The target was a C-type lectin domain-containing protein from Aspidochirotida, possibly a single domain of it: MYDRLTAEPADVATMRDTCEDVGPIKFGDSGAFIGLAYLADIQSMEENDFVSEMVAGGSRAWIGAEKDVSSFYWIRDSESDKVEVSFTNWKFNEPNDKDGSEDCVEINRGPPGKWNDLLCSRKLPGVCKYNITAYTASRKD

The starting binder was a 115-residue nanobody: EVQLVESGGGLVQTGDSLRLSCAASGSIISKKFVAWFRQAPGKQRELVARVSKRGNTKYADFAKVRFTISRDTAKQTVYLQMSSLRPEDTAVYYCAVLTLDGAYWGQGTQVTVSS

Computed backbone of the complex, before any changes:
């Protein structure tokens, strides 16, 4: 379902813009819906393995968590839509915030599926995820 | 809450240009994901062009050369400039604001391109 971006590696801000896309419109029994893509959140080990293996193919990639003060949050399609990260798969001794400025999160640095905090200015491909469940059928005016 | 009004449609001939406008109440256009879609009779609604919250634009393949999306935050208006129109561009054109809560659609404006 999720694809790793095959475009040039980019910093997190650029990658969030690159992920912005309009998913398929479906009509019929379920009505019309649109999915926005965003830099992926991960809520379970099963999803983590899917993202790591099937989407990223074991490559290092950005995922959608960022640090704010002392906690990590998923940021999906707006700055006001923060959800505190609960599921984690940190690499041993991570997050270490080595220089006090590693506020972004990658997957697959070293051991497959493991997370590492990293400077948001580094350039990596990103995993984009569609959030179709956030949309309803088309509204009429 | 959100009200979107499309305008600028009409009957034109092959090769003509049109500019569609999408006006919104309040300040909604300046910080939202906005897209133009079209729907021909009996067809699925399809993306034409979109502008992200940060100003990045993307286009469907059929629109990349001939259509331009732009945003005027001072007027709270998003435009779709269409040039070199063809009969296959005939459709109702809708603007939409996409949010976490879903999409808000306008009423649509008809574009008809005669051969």
């Amino acid at each position: 379902m999720y694809d790793r971006l095959t475009a040039e590696p980019a910093d997190v801000a650029t990658m969030r813009d690159t992920c912005e896309d309009v998913g398929p419109i479906k009509f019929g029994d379920s009505g019309a819906f649109i999915g926005l893509a965003y830099l992926a959140d991960i809520q379970s080990m099963e999803e983590n393995d899917f993202v790591s293996e099937m989407v990223a193919g074991g490559s290092r990639a950005w995922i959608g968590a960022e640090k704010d003060v002392s906690s990590f949050y998923w940021i999906r399609d707006s700055e006001s839509d923060k959800v505190e990260v609960s599921f984690t798969n940190w690499k041993f001794n991570e997050p270490n915030d080595k220089d006090g400025s590693e506020d972004c999160v990658e997957i697959n640095r070293g051991p497959p599926g493991k997370w590492n905090d990293l400077l948001c200015s580094r350039k990596l491909p990103g995993v984009c995820k569609y959030n179709i469940t956030a949309y309803t059928a088309s509204r009429k005016d | 809450e959100v009200q979107l009004v499309e305008s600028g449609g009409g009957l034109v001939q092959t090769g003509d240009s049109l500019r569609l406008s999408c006006a919104a109440s309040g300040s909604i256009i300046s910080k939202k994901f906005v897209a133009w879609f079209r729907q021909a009779p009996g067809k699925q609604r399809e993306l034409v062009a979109r502008v992200s919250k940060r100003g990045n634009t993307k286009y469907a393949d059929f629109a990349k050369v001939r259509f331009t999306i732009s945003r005027d935050t001072a007027k709270q208006t998003v435009y779709l400039q269409m040039s070199s129109l063809r009969p296959e561009d005939t459709a109702v054109y809708y603007c939409a604001v996409l949010t976490l809560d879903g999409a808000y659609w306008g009423q649509g404006t008809q574009v008809t391109v005669s051969s």

The site included an acidic helix of the target, bearing Asp17, Glu20 and Asp21, and nearby loops carrying Ile34, Leu36 and Asp77. The binder's CDR2 faced the helix, while CDR3 lay against the loops. Residues are numbered sequentially along each chain, not by an antibody scheme. All structures and binding effects described here were inferred by computation, not observed. Each mutant was compared with the template, the best design up to that point.

The first mutation, L98E, replaced a CDR3 leucine that rested against the target's Val22, Ile34 and Leu36. Its predicted effect was a looser hold. No reliable pose emerged, plausibly because a charged carboxylate is costly to bury among hydrophobic side chains.

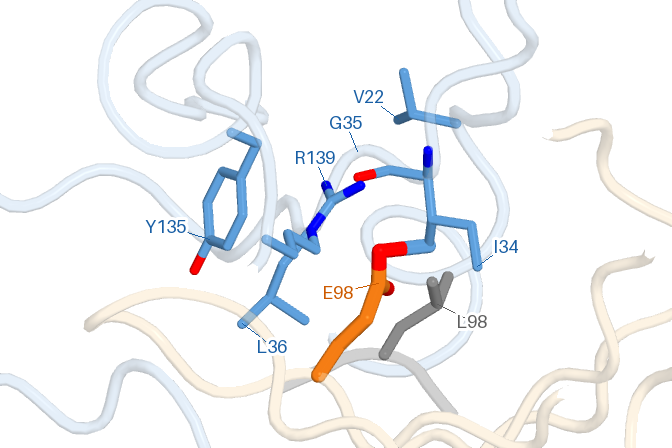
L98E near target Val22, Ile34 and Leu36, with the old side chain gray, the new one orange and target residues blue. Throughout, dashed lines are the polar contacts of just the one model drawn; the text follows the consensus of the predictions, so the two can differ.

S52R+L100D changed a CDR2 serine that hydrogen-bonded to target Glu20 and a CDR3 leucine that touched target Asp77. The complex was predicted to be looser than the template's. Its geometry was uncertain. An aspartate might repel Asp77, but the two mutations could not be judged separately.

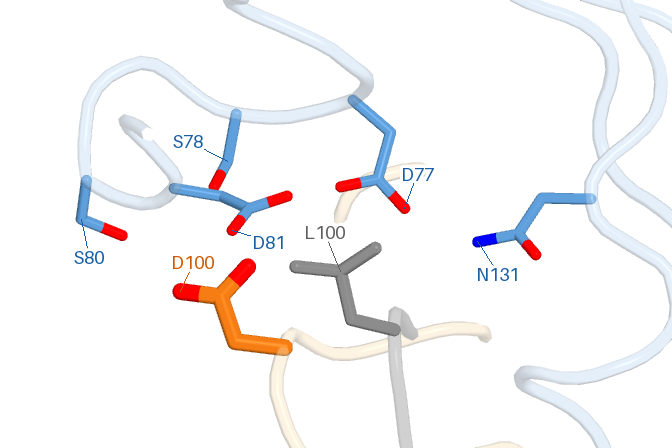
L100D, overlaid on the earlier pose, near target Asp77, Ser78 and Asp81.

R54F removed a CDR2 arginine that lay against target Asp17 and formed a salt bridge with it. Predicted binding stayed about the same. The phenylalanine still touched Asp17, suggesting that in this template a large side chain could serve without the charge.

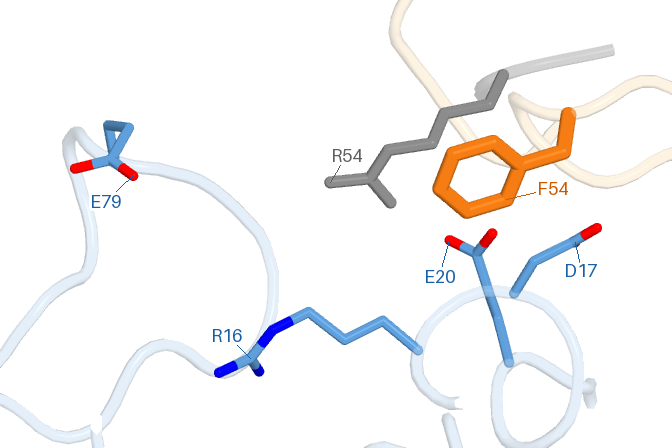
R54F near target Arg16, Asp17 and Glu20.

R54E+N56Y altered that arginine together with a CDR2 asparagine, which hydrogen-bonded to the same Asp17. Computed binding strength was lower than the template's. The mutant had no dependable pose. Glutamate facing an acidic helix was a plausible cause, though the tyrosine may have contributed.

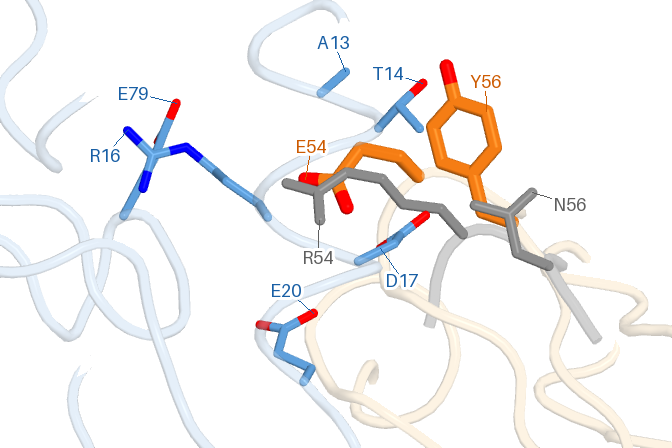
R54E+N56Y near target Ala13, Asp17 and Glu20.

D101Y replaced a CDR3 aspartate that had no steady contact with the target. With the tyrosine in place, predicted affinity rose sharply, and this mutant became the template. The ring only grazed target Asn131, Ala134 and Ser138, but the pose shifted. The binder's Ser52 now hydrogen-bonded to target Asp17, and its Arg54 reached target Ala13. The gain may have come from this reseating, or from shedding a negative charge near an acidic surface.

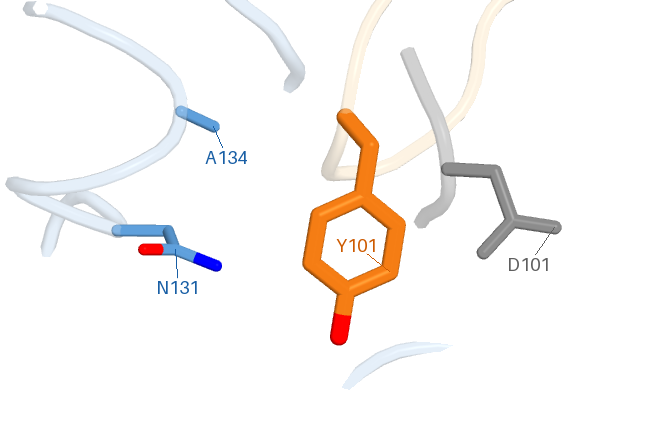
D101Y near target Asn131 and Ala134.

L100N changed a leucine that now lay against target Leu36, Tyr38, Arg76 and Asp77. The mutation had essentially no effect on modelled binding, and the leucine was retained. Asparagine kept the contacts with Tyr38 and Asp77. As the pose shifted, CDR2 gained hydrogen bonds to target Asp21 and lost links to Asp17 and Asp77, changes that may have cancelled out.

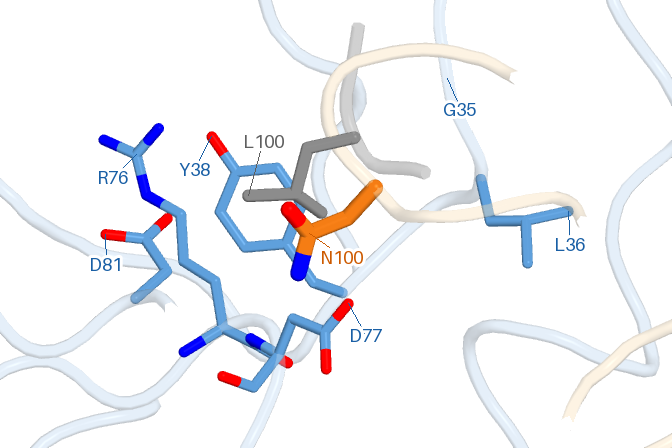
L100N near target Leu36, Tyr38, Arg76 and Asp77.

S52R was next made alone, replacing the serine bonded to target Asp17. The predicted hold was much looser. Although the arginine formed salt bridges with Asp17 and Glu20, the binder moved, and its neighboring Lys53 lost a salt bridge to Glu20 and a hydrogen bond to the backbone of target Asp77. The long side chain probably disturbed an existing network.

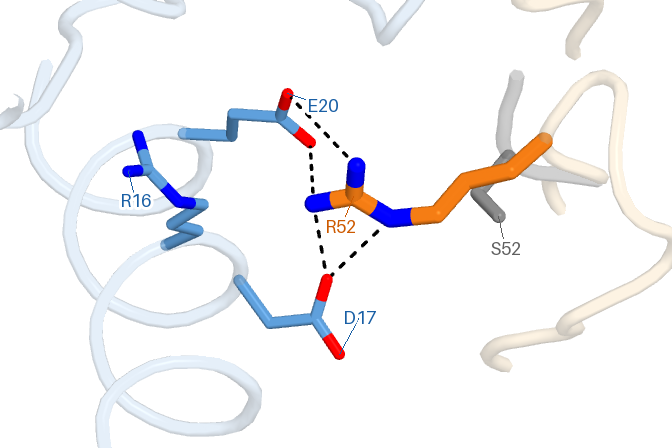
S52R near target Arg16, Asp17 and Glu20, with the old binder overlaid on the new pose.

I28S exchanged a CDR1 isoleucine that made no lasting contact with the target. The complex was predicted to be tighter, and the mutant became the template. Serine made no steady contact either, and the binder's framework Phe37 lost touch with target Phe27, so the contacts did not explain the gain.

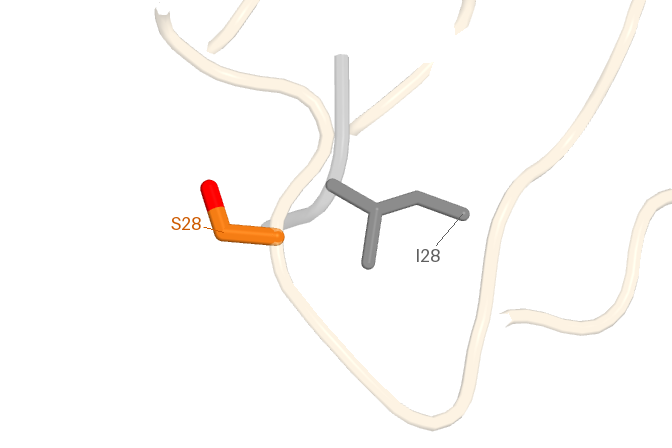
I28S, with no target residue close enough to be drawn.

F33Y+T99R changed a CDR1 phenylalanine resting on target Glu20 and Leu36, and a CDR3 threonine whose backbone hydrogen-bonded to that of Leu36. Predicted binding went up, and both mutations were carried forward. Tyrosine kept the ring's contacts, reached target Pro24 and hydrogen-bonded to Asp21, while arginine preserved the backbone bond. The added hydroxyl was an attractive explanation, but the extra positive charge may also have helped.

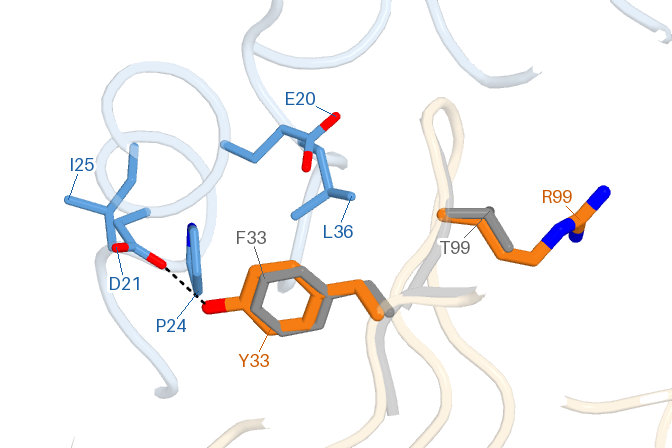
F33Y+T99R near target Glu20, Asp21, Pro24 and Leu36.

R54G+R99T restored that threonine and removed the side chain of the binder's Arg54. By now Arg54 lay along target Ala13, Arg16 and Asp17, hydrogen-bonded to the Ala13 backbone and formed salt bridges with Asp17 and Glu20. Computed binding strength was far below the template's. Glycine scarcely reached Asp17 and the pose shifted, while the backbone bond at position 99 survived. The lost helix contacts were the likelier cause, although this pair alone could not establish that.

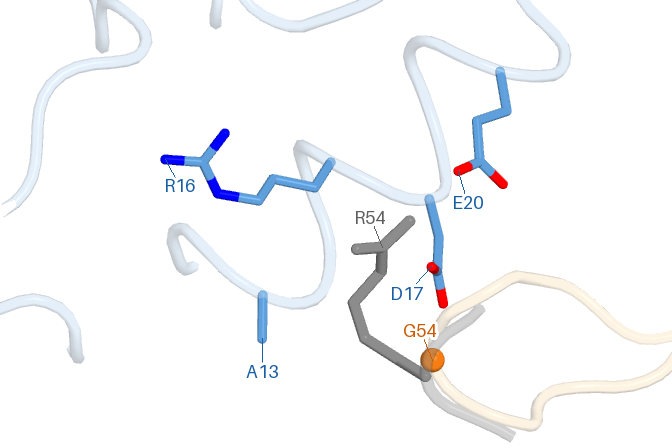
R54G near target Ala13, Arg16, Asp17 and Glu20.

L100Y enlarged the leucine lying against target Tyr38, Arg76 and Asp77. With this substitution, predicted affinity fell. Tyrosine added contact with target Leu36 and hydrogen bonds to Glu20 and Asp77, and the binder's Arg99 gained a salt bridge to Asp77. However, its Lys53 lost the bond to the Asp77 backbone, and its Leu98 left target Pro24. The ring may have made its contacts at the expense of better ones.

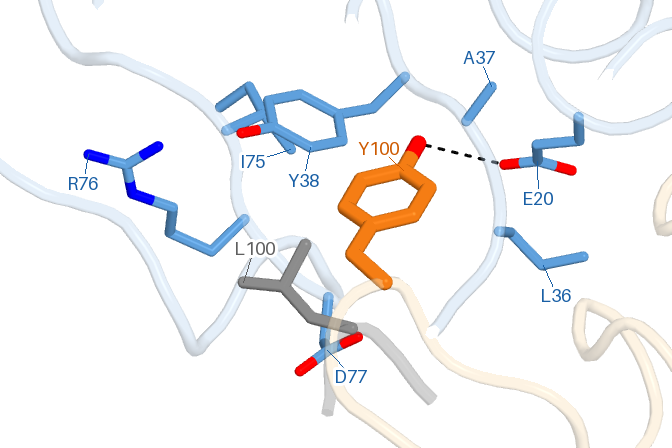
L100Y near target Glu20, Leu36, Tyr38, Arg76 and Asp77.

Y33I replaced the CDR1 tyrosine that touched target Glu20, Pro24 and Leu36 and bonded to Asp21. The mutation severely impaired modelled binding. Isoleucine reached only Glu20, and in the shifted pose the binder's Arg54 lost both salt bridges. A branched aliphatic side chain apparently could not span the helix and loops as a ring did.

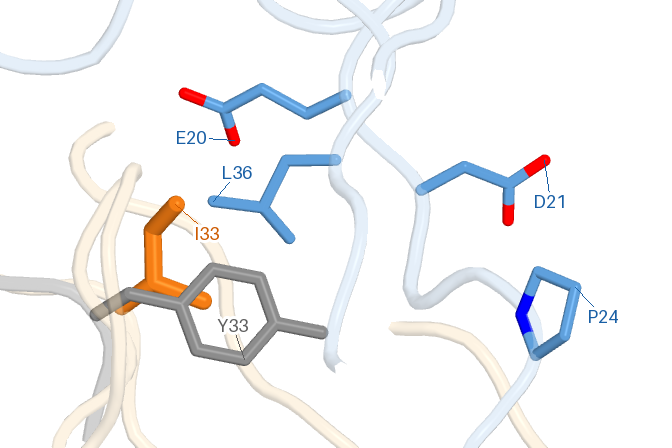
Y33I near target Glu20, Asp21, Pro24 and Leu36.

Y33R+S52D changed the same tyrosine and the serine bonded to target Asp17. The hold was predicted to be far looser. Arginine formed salt bridges with target Asp17, Glu20 and Asp21, but the new aspartate sat close to the like-charged Asp21. The pose moved, and the binder's Arg50 and Lys53 lost their salt bridges to the helix. Repulsion, loss of the ring or both could have been responsible.

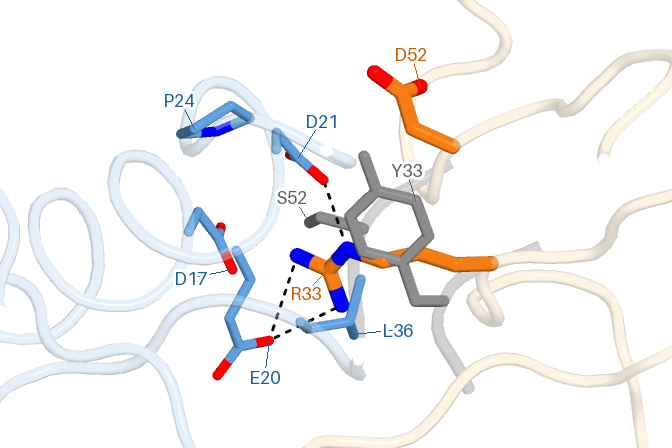
Y33R+S52D near target Asp17, Glu20, Asp21, Pro24 and Leu36.

R50Y removed a CDR2 arginine that formed a salt bridge with target Asp21. The complex was expected to be much looser than the template's. The binder adopted a different pose, with the tyrosine against target Pro24, suggesting that the charge pair had helped set its orientation.

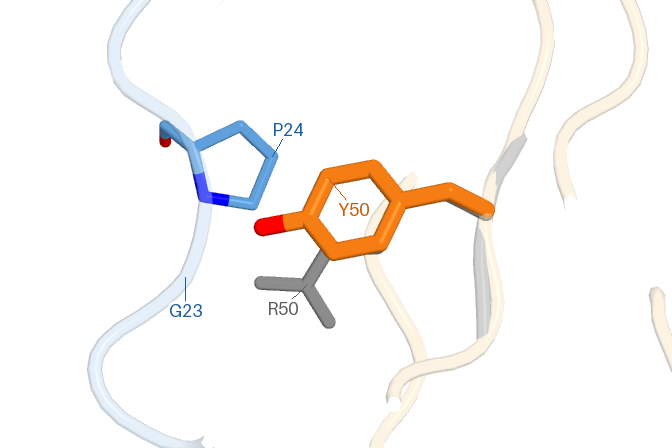
R50Y near target Gly23 and Pro24, with the old binder overlaid on the new pose.

L100F+Y101Q changed the leucine against target Tyr38, Arg76 and Asp77, and the tyrosine that brushed target Ile34, Gly35, Arg76 and Asn131. Predicted binding went down. Phenylalanine additionally reached target Asp81, and glutamine kept most of the light contacts. The pose shifted, however, costing the binder's Ser52 its bond to Asp17 and its Arg54 the salt bridge to Glu20. Bulk at position 100 may again have been unfavorable, but neither mutation was tested alone.

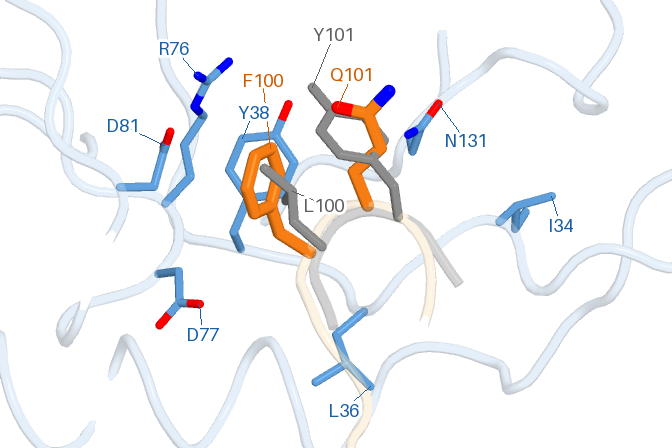
L100F+Y101Q near target Ile34, Tyr38, Arg76, Asp77 and Asn131.

R54A shortened the arginine that ran along the target helix from Ala13 to Glu20. Computed binding strength was far lower than the template's. Alanine barely reached Asp17, and as the binder shifted, its Lys53 lost the bond to the target Asp77 backbone. Truncation here was therefore enough for a large predicted loss. Since phenylalanine had been tolerated in the starting design, size may have mattered as well as charge.

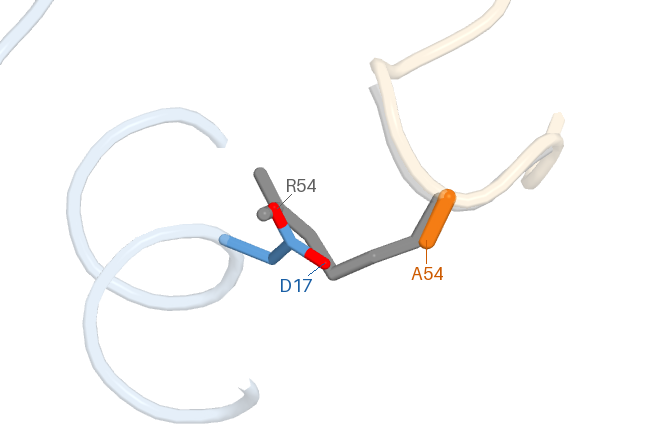
R54A near target Asp17, with the old binder overlaid on the new pose.

The best design carried I28S+F33Y+T99R+D101Y and was predicted to bind far better than the starting nanobody, with a confidently modelled interface. Its sequence was: EVQLVESGGGLVQTGDSLRLSCAASGSSISKKYVAWFRQAPGKQRELVARVSKRGNTKYADFAKVRFTISRDTAKQTVYLQMSSLRPEDTAVYYCAVLRLYGAYWGQGTQVTVSS

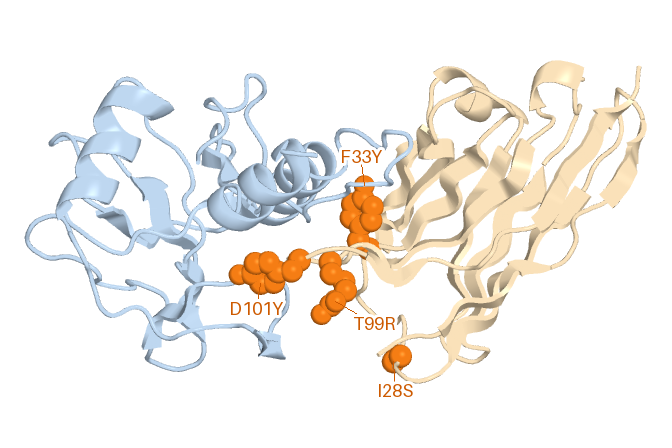
The final complex, with the target pale blue, the binder pale orange and side chains differing from the start as orange spheres.

Against this target, the predictions favor a positively charged CDR2 facing the acidic helix. The binder's Arg50 and Lys58 paired with Asp21, Lys53 with Glu20 and Asp77, and Arg54 with Asp17 and Glu20, while the small, neutral Ser52 and Asn56 hydrogen-bonded to Asp17. Beside this network, they favor an aromatic ring at binder position 33, leucine at 98 against target Pro24, Phe33 and Leu36, a medium-sized neutral residue at 100, and tyrosine over aspartate at 101. The backbones of binder residues 99 and 102 secured CDR3 to target Leu36 and Ile34.

The predictions disfavor new acidic residues at the interface, arginine at 52, a very short side chain at 54, rings at 50 or 100, and loss of the ring at 33, although some of these were seen only in paired mutations. They also caution against adding contacts that displace those already holding the binder in place.